Antibody Fv variants against an ABM domain-containing protein

The target is an ABM domain-containing protein from Rhizobiaceae: MVYIIAYLTAHAGKGDEVVALTTPLIEATLKEAGCVSYELYRKPTDPDALVFVETWKDRAAIDAHFAEPHLKAFQTAAANLLASARVEIVHPEKIEVV

Starting Fv, numbered sequentially along each chain: VH: QVQLVQSGAEVKKPGASVKVSCKASGYGLTSNPFHWVRQAPGQGLEWMGYIETFNGEAKYNEKFRGKATMTSDTSASTAYMELSSLRSDDTAVYYCARRWWFSSGFDYWGQGTTVTVSS VL: DIVMTQSPSTLSASVGDRVTITCKASQDVSSWLAWYQQKPGKAPKLLISDGKFLQSGVPSRFSGSGSGTEFTLTISSLQPDDFATYFCQQSGLPPYTFGQGTKLEIK

Computed backbone of the complex, before any changes:
């Protein structure tokens, strides 16, 4: 189980446009065999601040995802709307559910 | 209109050091790393490492550990690479590079900084 | 370190020719491969990312294919502007490594 945390900050006032572009991305990504979960959240106090919290079966599934046309399409469509994007791949030592 | 503008050419003697700068402008991914790539005259390209701007942590190609020191000044949107104990085989063009998101390649390159080491 | 081996090292061709440059990785790099064009005195220019995705502003006569350990760059009909040196690069496993380059020369 490997996590991706993807922090996206839209240009001022562009958060809604970015969110709209994520619908086909999320739909297609959830069909990938290696995708366990793929969720987008929005910061309540800053509508231009977004985060994807994702879980993947293994690193190979992440590599396959990064090569998918639906991700490249989103990146292209969102290129002028995003002020920053930072992606972390997290290999947990353990996962404890409370 | 992303631009990476590097400092000017340097001529140094063996044993000296040099510090190359790379200033980013128009680049929205302000937290993304600056990568460094060198090209010796008439030769191919070598990846040297990167500096992470949000935490100041550098990752080096082991070939250049101890030779190169990578730092950044986030308030100035500038990355630095210092080369120490220069030798004639450190003569090269040094590029900074960045990529948009997690692409396999570098979309943005500085113009290059020529460092010449001669007696 | 992953060794990237390009072939050929030098290629002579004429305007209008179809040319293919290959890049072999010593280990599986999945789709983490890029192709660059470089002209004398200039920084490399990204042509193809992720083995096959054409970059904005790059002519459609350029194409990339392959995955894993073997990749190709194809130019379907050479133009005068295409005479340059071409590099592949893997970014699947640090240290990132480049092929030795292919110099494409006018015949």
């Amino acid at each position: 189980m490997v996590y991706i945390i993807a922090y996206l900050t839209a240009h001022a006032g562009k958060g809604d446009e970015v969110v709209a572009l994520t619908t086909p991305l999320i739909e297609a990504t959830l069909k990938e065999a290696g995708c366990v979960s793929y969720e987008l959240y929005r910061k309540p106090t800053d509508p231009d601040a977004l985060v994807f919290v994702e879980t993947w079966k293994d690193r190979a599934a992440i590599d396959a995802h990064f090569a998918e046309p639906h991700l490249k399409a989103f990146q292209t469509a969102a290129a002028n709307l995003l002020a920053s994007a930072r992606v972390e791949i997290v290999h947990p030592e353990k996962i404890e559910v409370v | 209109q992303v631009q990476l503008v590097q400092s000017g050419a340097e001529v140094k003697k063996p044993g000296a050091s040099v510090k190359v700068s790379c200033k980013a402008s128009g680049y929205g991914l302000t937290s993304n790393p600056f990568h460094w790539v060198r090209q010796a005259p008439g030769q191919g390209l070598e990846w040297m490492g990167y500096i992470e701007t949000f935490n100041g942590e550098a990752k080096y190609n082991e070939k250049f550990r101890g030779k190169a020191t990578m730092t950044s000044d986030t308030s100035a949107s500038t990355a630095y690479m210092e080369l120490s104990s220069l030798r004639s085989d450190d003569t090269a063009v040094y590029y900074c590079a960045r990529r948009w998101w997690f692409s396999s390649g570098f979309d943005y390159w500085g113009q290059g900084t020529t460092v010449t080491v001669s007696s | 370190d992953i060794v990237m081996t390009q072939s050929p090292s030098t290629l002579s061709a004429s305007v209008g020719d179809r040319v293919t440059i290959t890049c072999k990785a010593s280990q599986d790099v999945s789709s983490w491969l890029a192709w660059y064009q470089q002209k004398p005195g200039k920084a490399p220019k990204l042509l193809i990312s992720d083995g096959k995705f054409l970059q904005s502003g790059v002519p459609s006569r350029f194409s990339g294919s392959g995955s894993g350990t073997e990749f190709t760059l194809t130019i379907s009909s050479l133009q005068p502007d295409d005479f340059a040196t071409y590099f592949c690069q893997q970014s699947g496993l640090p240290p990132y490594t480049f092929g030795q380059g292919t110099k494409l020369e006018i015949k």

Every structure and outcome here comes from computation, and none has been measured.

L:S31D, in CDR-L1, is likely a setback relative to the starting design. (H: and L: mark the binder's heavy and light chains; target residues have no prefix.) The serine only grazes D63, and with aspartate the binder cannot be placed reliably on the target. Repulsion between neighboring carboxylates is a plausible cause.

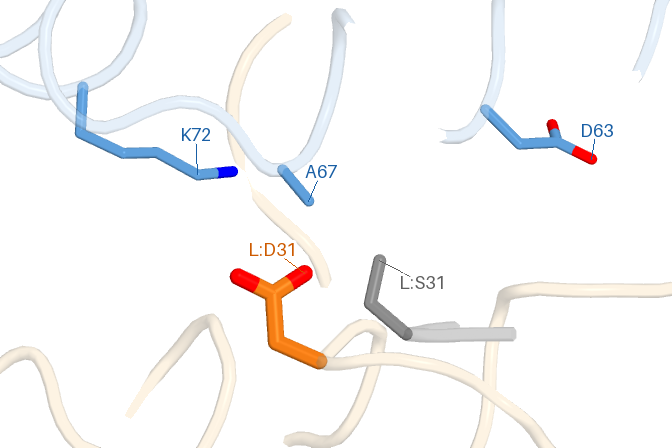
L:S31D with target D63, A67 and K72, showing the old side chain in gray, the new one in orange and target residues in blue. In every panel, a dashed line is a polar contact in that particular model; the description keeps to bonds found in a majority of the models.

With H:E52D, in CDR-H2, predicted affinity rises. The glutamate has no lasting contact with the target, whereas aspartate forms a salt bridge with R86, and H:Y27 also settles against H11. The charge is unchanged, so the shorter side chain presumably positions it better. This variant becomes the current lead.

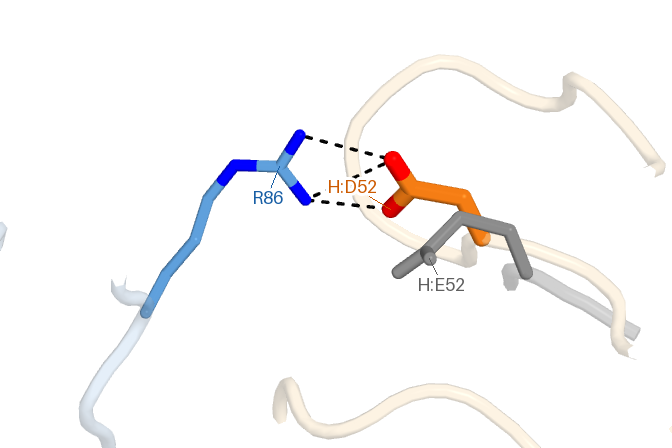
H:E52D with target R86.

Consider L:S31G. Relative to the current lead, computed affinity is neither raised nor lowered. Glycine gives up the serine's glancing contacts with D63 and A67, while H:W100 picks up L82. The serine side chain seems to contribute little, and the mutation is not kept.

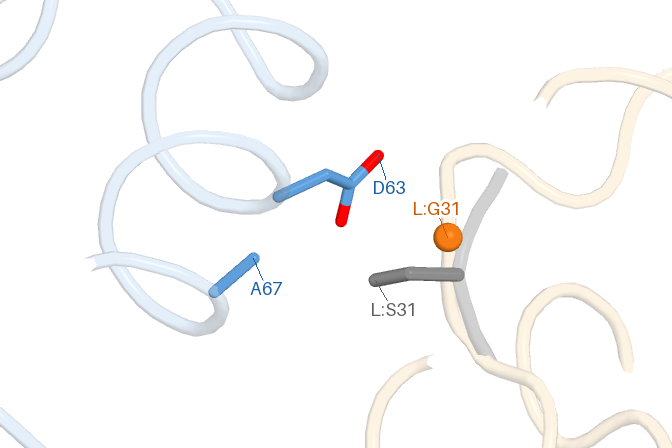
L:S31G with target D63 and A67.

The binder with H:F54M, in CDR-H2, is predicted to match the current lead. Methionine lies against R86 as phenylalanine does, suggesting that this contact does not need a ring. Added packing of H:S31 on R86 and H:W100 on L82 brings no net gain, and H:F54 stays.

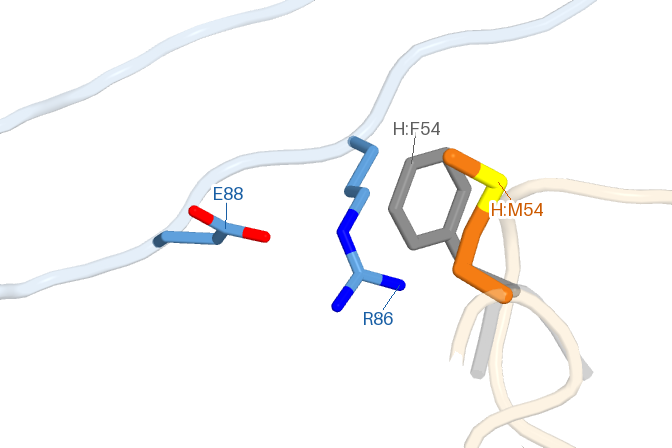
H:F54M with target R86 and E88.

L:W32Y, in CDR-L1, comes out equivalent to the current lead in modelled binding. Both aromatics hydrogen-bond to D63 and rest against F66 on a helical part of the target, and tyrosine also packs against D63. One seems to stand in for the other, and the lead is unchanged.

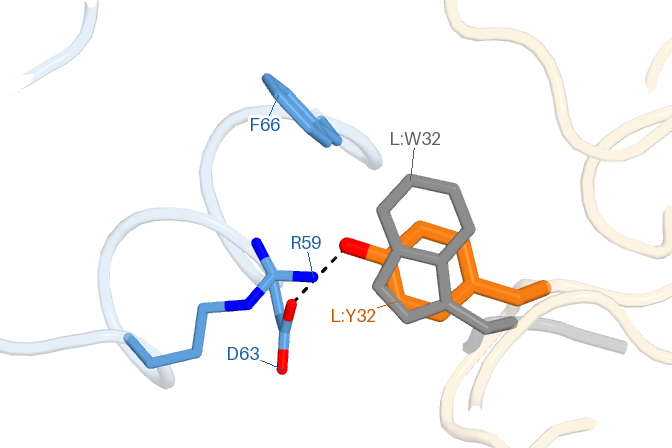
L:W32Y with target R59, D63 and F66.

H:F102Q, in CDR-H3, probably makes no difference to predicted binding. Glutamine keeps the ring's contacts with F66, L71 and V87 but loses Q75. Elsewhere, L:W32 gains packing against D63 and L:F53 against P69. The site appears to tolerate a polar side chain, though the mutation is not carried forward.

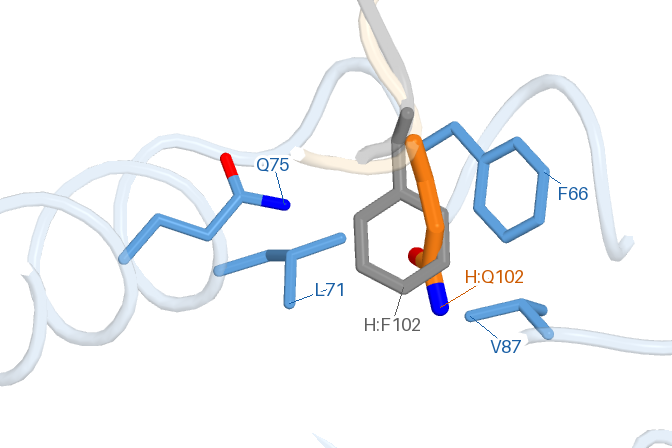
H:F102Q with target F66, L71, Q75 and V87.

H:F102Y is likely a wash. Tyrosine retains the packing against F66, L71, Q75 and V87, adding a hydrogen bond to E54 and a backbone hydrogen bond with K72, while H:W101 reaches V87. The cost of stripping water from the polar groups may cancel what the new bonds offer. The current lead stands.

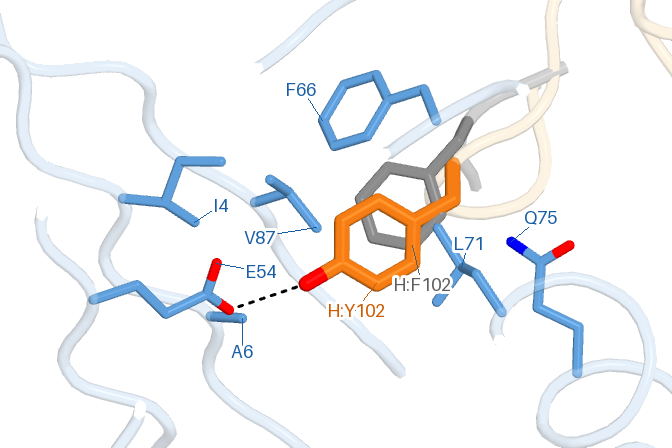
H:F102Y with target residues including E54, F66, L71, Q75 and V87.

With L:W32A, the binder's expected affinity rises. Alanine gives up the hydrogen bond to D63 and the contact with F66, and simply sits against D63. Around it, L:S30 trades packing on D63 for a hydrogen bond to the A60 backbone, L:D50 meets A67, and L:S91 gains a backbone hydrogen bond with R59, although H:Y27 leaves H11. Removing bulk may let the light chain seat better along the helix. This variant is now the current lead.

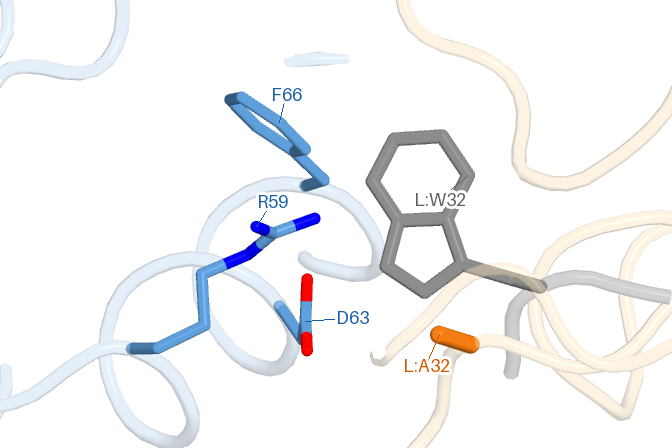
L:W32A with target R59, D63 and F66.

Consider L:A32M, which lowers predicted affinity relative to the current lead. Methionine touches F66 as well as D63, but L:S30 returns to D63, and the hydrogen bonds from L:S30 to A60 and L:S91 to R59 disappear. As with tryptophan and tyrosine, a side chain long enough to reach F66 seems to cost its neighbors more than it gains. Alanine stays.

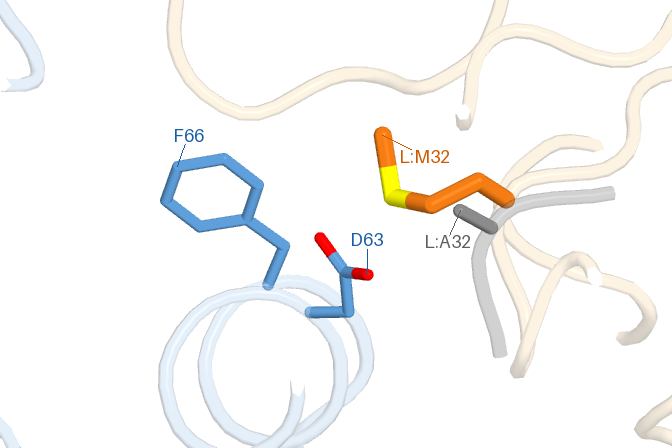
L:A32M with target D63 and F66.

The binder with L:S30R, in CDR-L1, is predicted to underperform the current lead by a wide margin. Arginine lies against A60 and D63 without the serine's hydrogen bond to the A60 backbone. The contacts of L:A32 with D63, L:D50 with A67 and L:S91 with R59 also go, as though the larger residue unseats the light chain. Serine is retained.

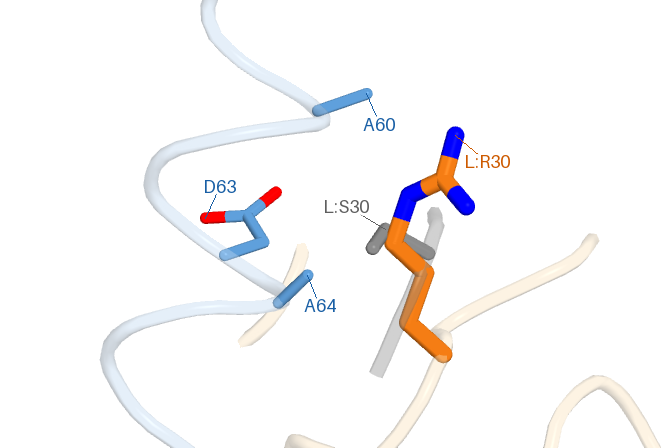
L:S30R with target A60, D63 and A64.

H:N32D, in CDR-H1, comes out stronger than the current lead in modelled binding. Asparagine merely brushes A85, whereas aspartate packs against R86 and forms a salt bridge with it. This arginine, on a target strand, can evidently engage another carboxylate alongside H:D52. The mutation joins the lead.

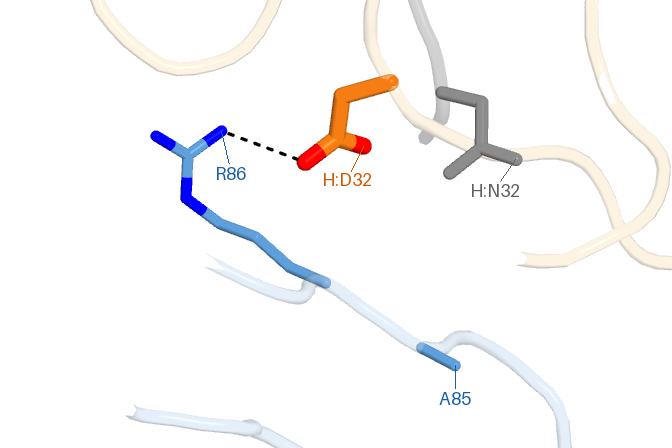
H:N32D with target A85 and R86.

H:F54W probably leaves computed binding as it is. Tryptophan keeps the contact with R86 and extends to Y7, with no net benefit. Phenylalanine, methionine and tryptophan all seem to cover the arginine adequately, and the current lead keeps phenylalanine.

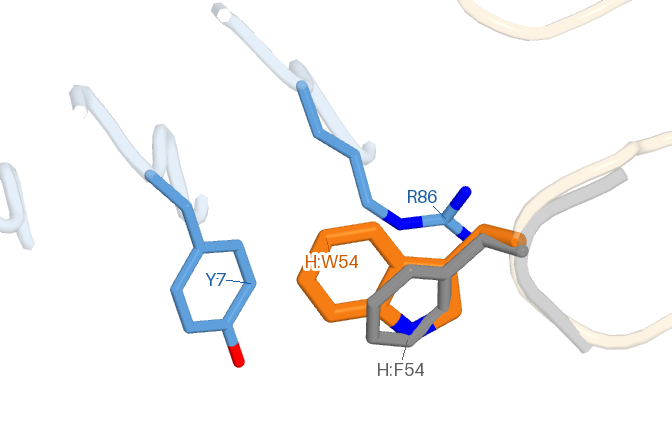
H:F54W with target Y7 and R86.

L:S30K is likely a major setback. In the current lead, serine nestles against A60 and hydrogen-bonds to the backbone of A60 and A64. The lysine variant yields no dependable bound structure, so its contacts are unknown. Like arginine, it may be too long for the site, and it is dropped.

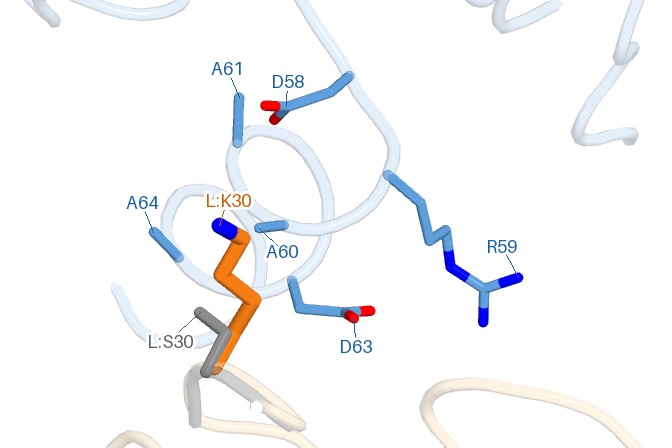
L:S30K laid onto the earlier design's pose, with target D58, R59, A60, A61, D63 and A64.

With L:S30N, predicted affinity falls sharply. Asparagine packs against A60 and D63 and hydrogen-bonds to D63 instead of the backbone of A60 and A64. Packing is also lost between H:F102 and Q75, L:A32 and D63, and L:D50 and K72. Since a neutral residue also fares badly, serine's size and bonding geometry probably matter more than charge. The current lead is unchanged.

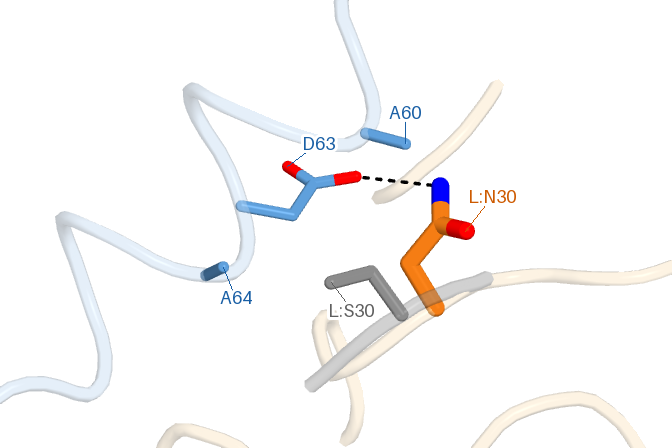
L:S30N with target A60, D63 and A64.

Consider H:F102T. Relative to the current lead, computed affinity is raised. Threonine keeps F66 and V87, lets go of L71, and replaces packing against Q75 with a hydrogen bond. Its compact pairing of methyl and hydroxyl groups may suit this partly polar site better than the longer glutamine or tyrosine, though those were tested in an earlier lead. The mutation is carried forward.

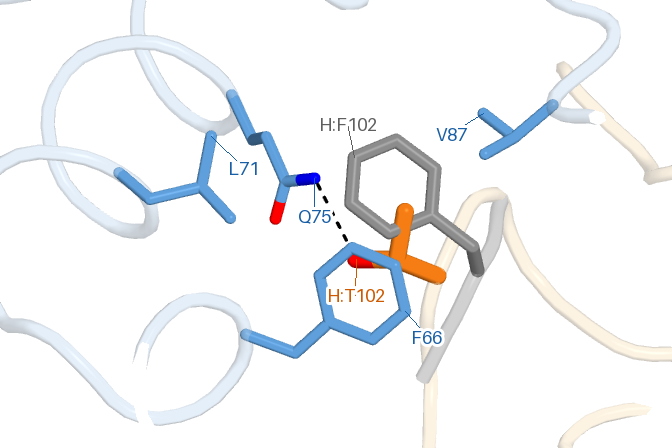
H:F102T with target F66, L71, Q75 and V87.

The binder with H:D32T is expected to underperform the current lead. Threonine loses the packing and salt bridge with R86 and finds no stable partner. H:S31 gains a hydrogen bond to the A85 backbone, while L:S30 loses its bond to A64. Together with the asparagine result, this suggests that the negative charge matters. Aspartate stays.

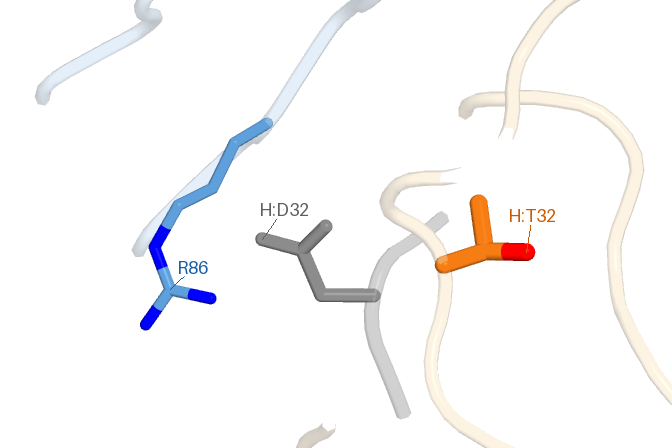
H:D32T with target R86.

The best design overall carries H:N32D, H:E52D, H:F102T and L:W32A. It is predicted to bind far better than the start, and its interface is modelled with confidence.

Final sequence: VH: QVQLVQSGAEVKKPGASVKVSCKASGYGLTSDPFHWVRQAPGQGLEWMGYIDTFNGEAKYNEKFRGKATMTSDTSASTAYMELSSLRSDDTAVYYCARRWWTSSGFDYWGQGTTVTVSS VL: DIVMTQSPSTLSASVGDRVTITCKASQDVSSALAWYQQKPGKAPKLLISDGKFLQSGVPSRFSGSGSGTEFTLTISSLQPDDFATYFCQQSGLPPYTFGQGTKLEIK

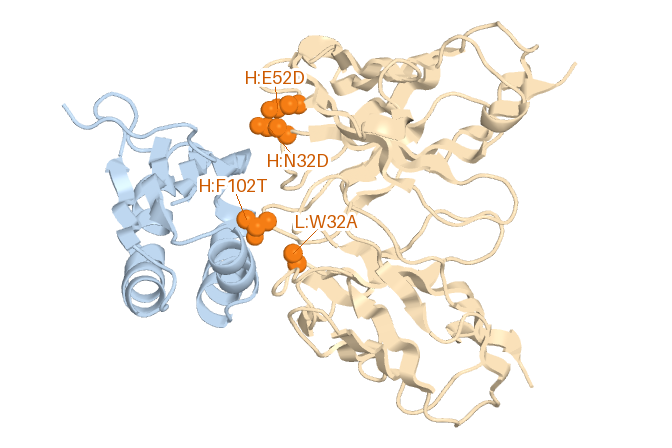
The final complex, with the target in pale blue, the binder in pale orange and side chains that differ from the start as orange spheres.

On the target's strand, the predictions favor aspartates at H:32 and H:52, both paired with R86, and a large hydrophobic residue at H:54 to lie against that arginine. In CDR-H3 they favor threonine at H:102, touching F66 and V87 and hydrogen-bonding to Q75. Its neighbor H:W101 packs against L8, F74, Q75, L82 and A85, H:L29 covers L82, S84 and A85, and L:D50 and L:F53 engage K72, but these positions were not varied.

Along the helix around A60 and D63, the predictions favor small side chains: serine at L:30 to bond to the target backbone, and alanine at L:32, apparently to leave room. They argue against larger residues at either position, aspartate at L:31 near D63, glutamate at H:52, and neutral replacements at H:32. Extra contacts from a larger aromatic at H:54 or H:102 bring no predicted gain.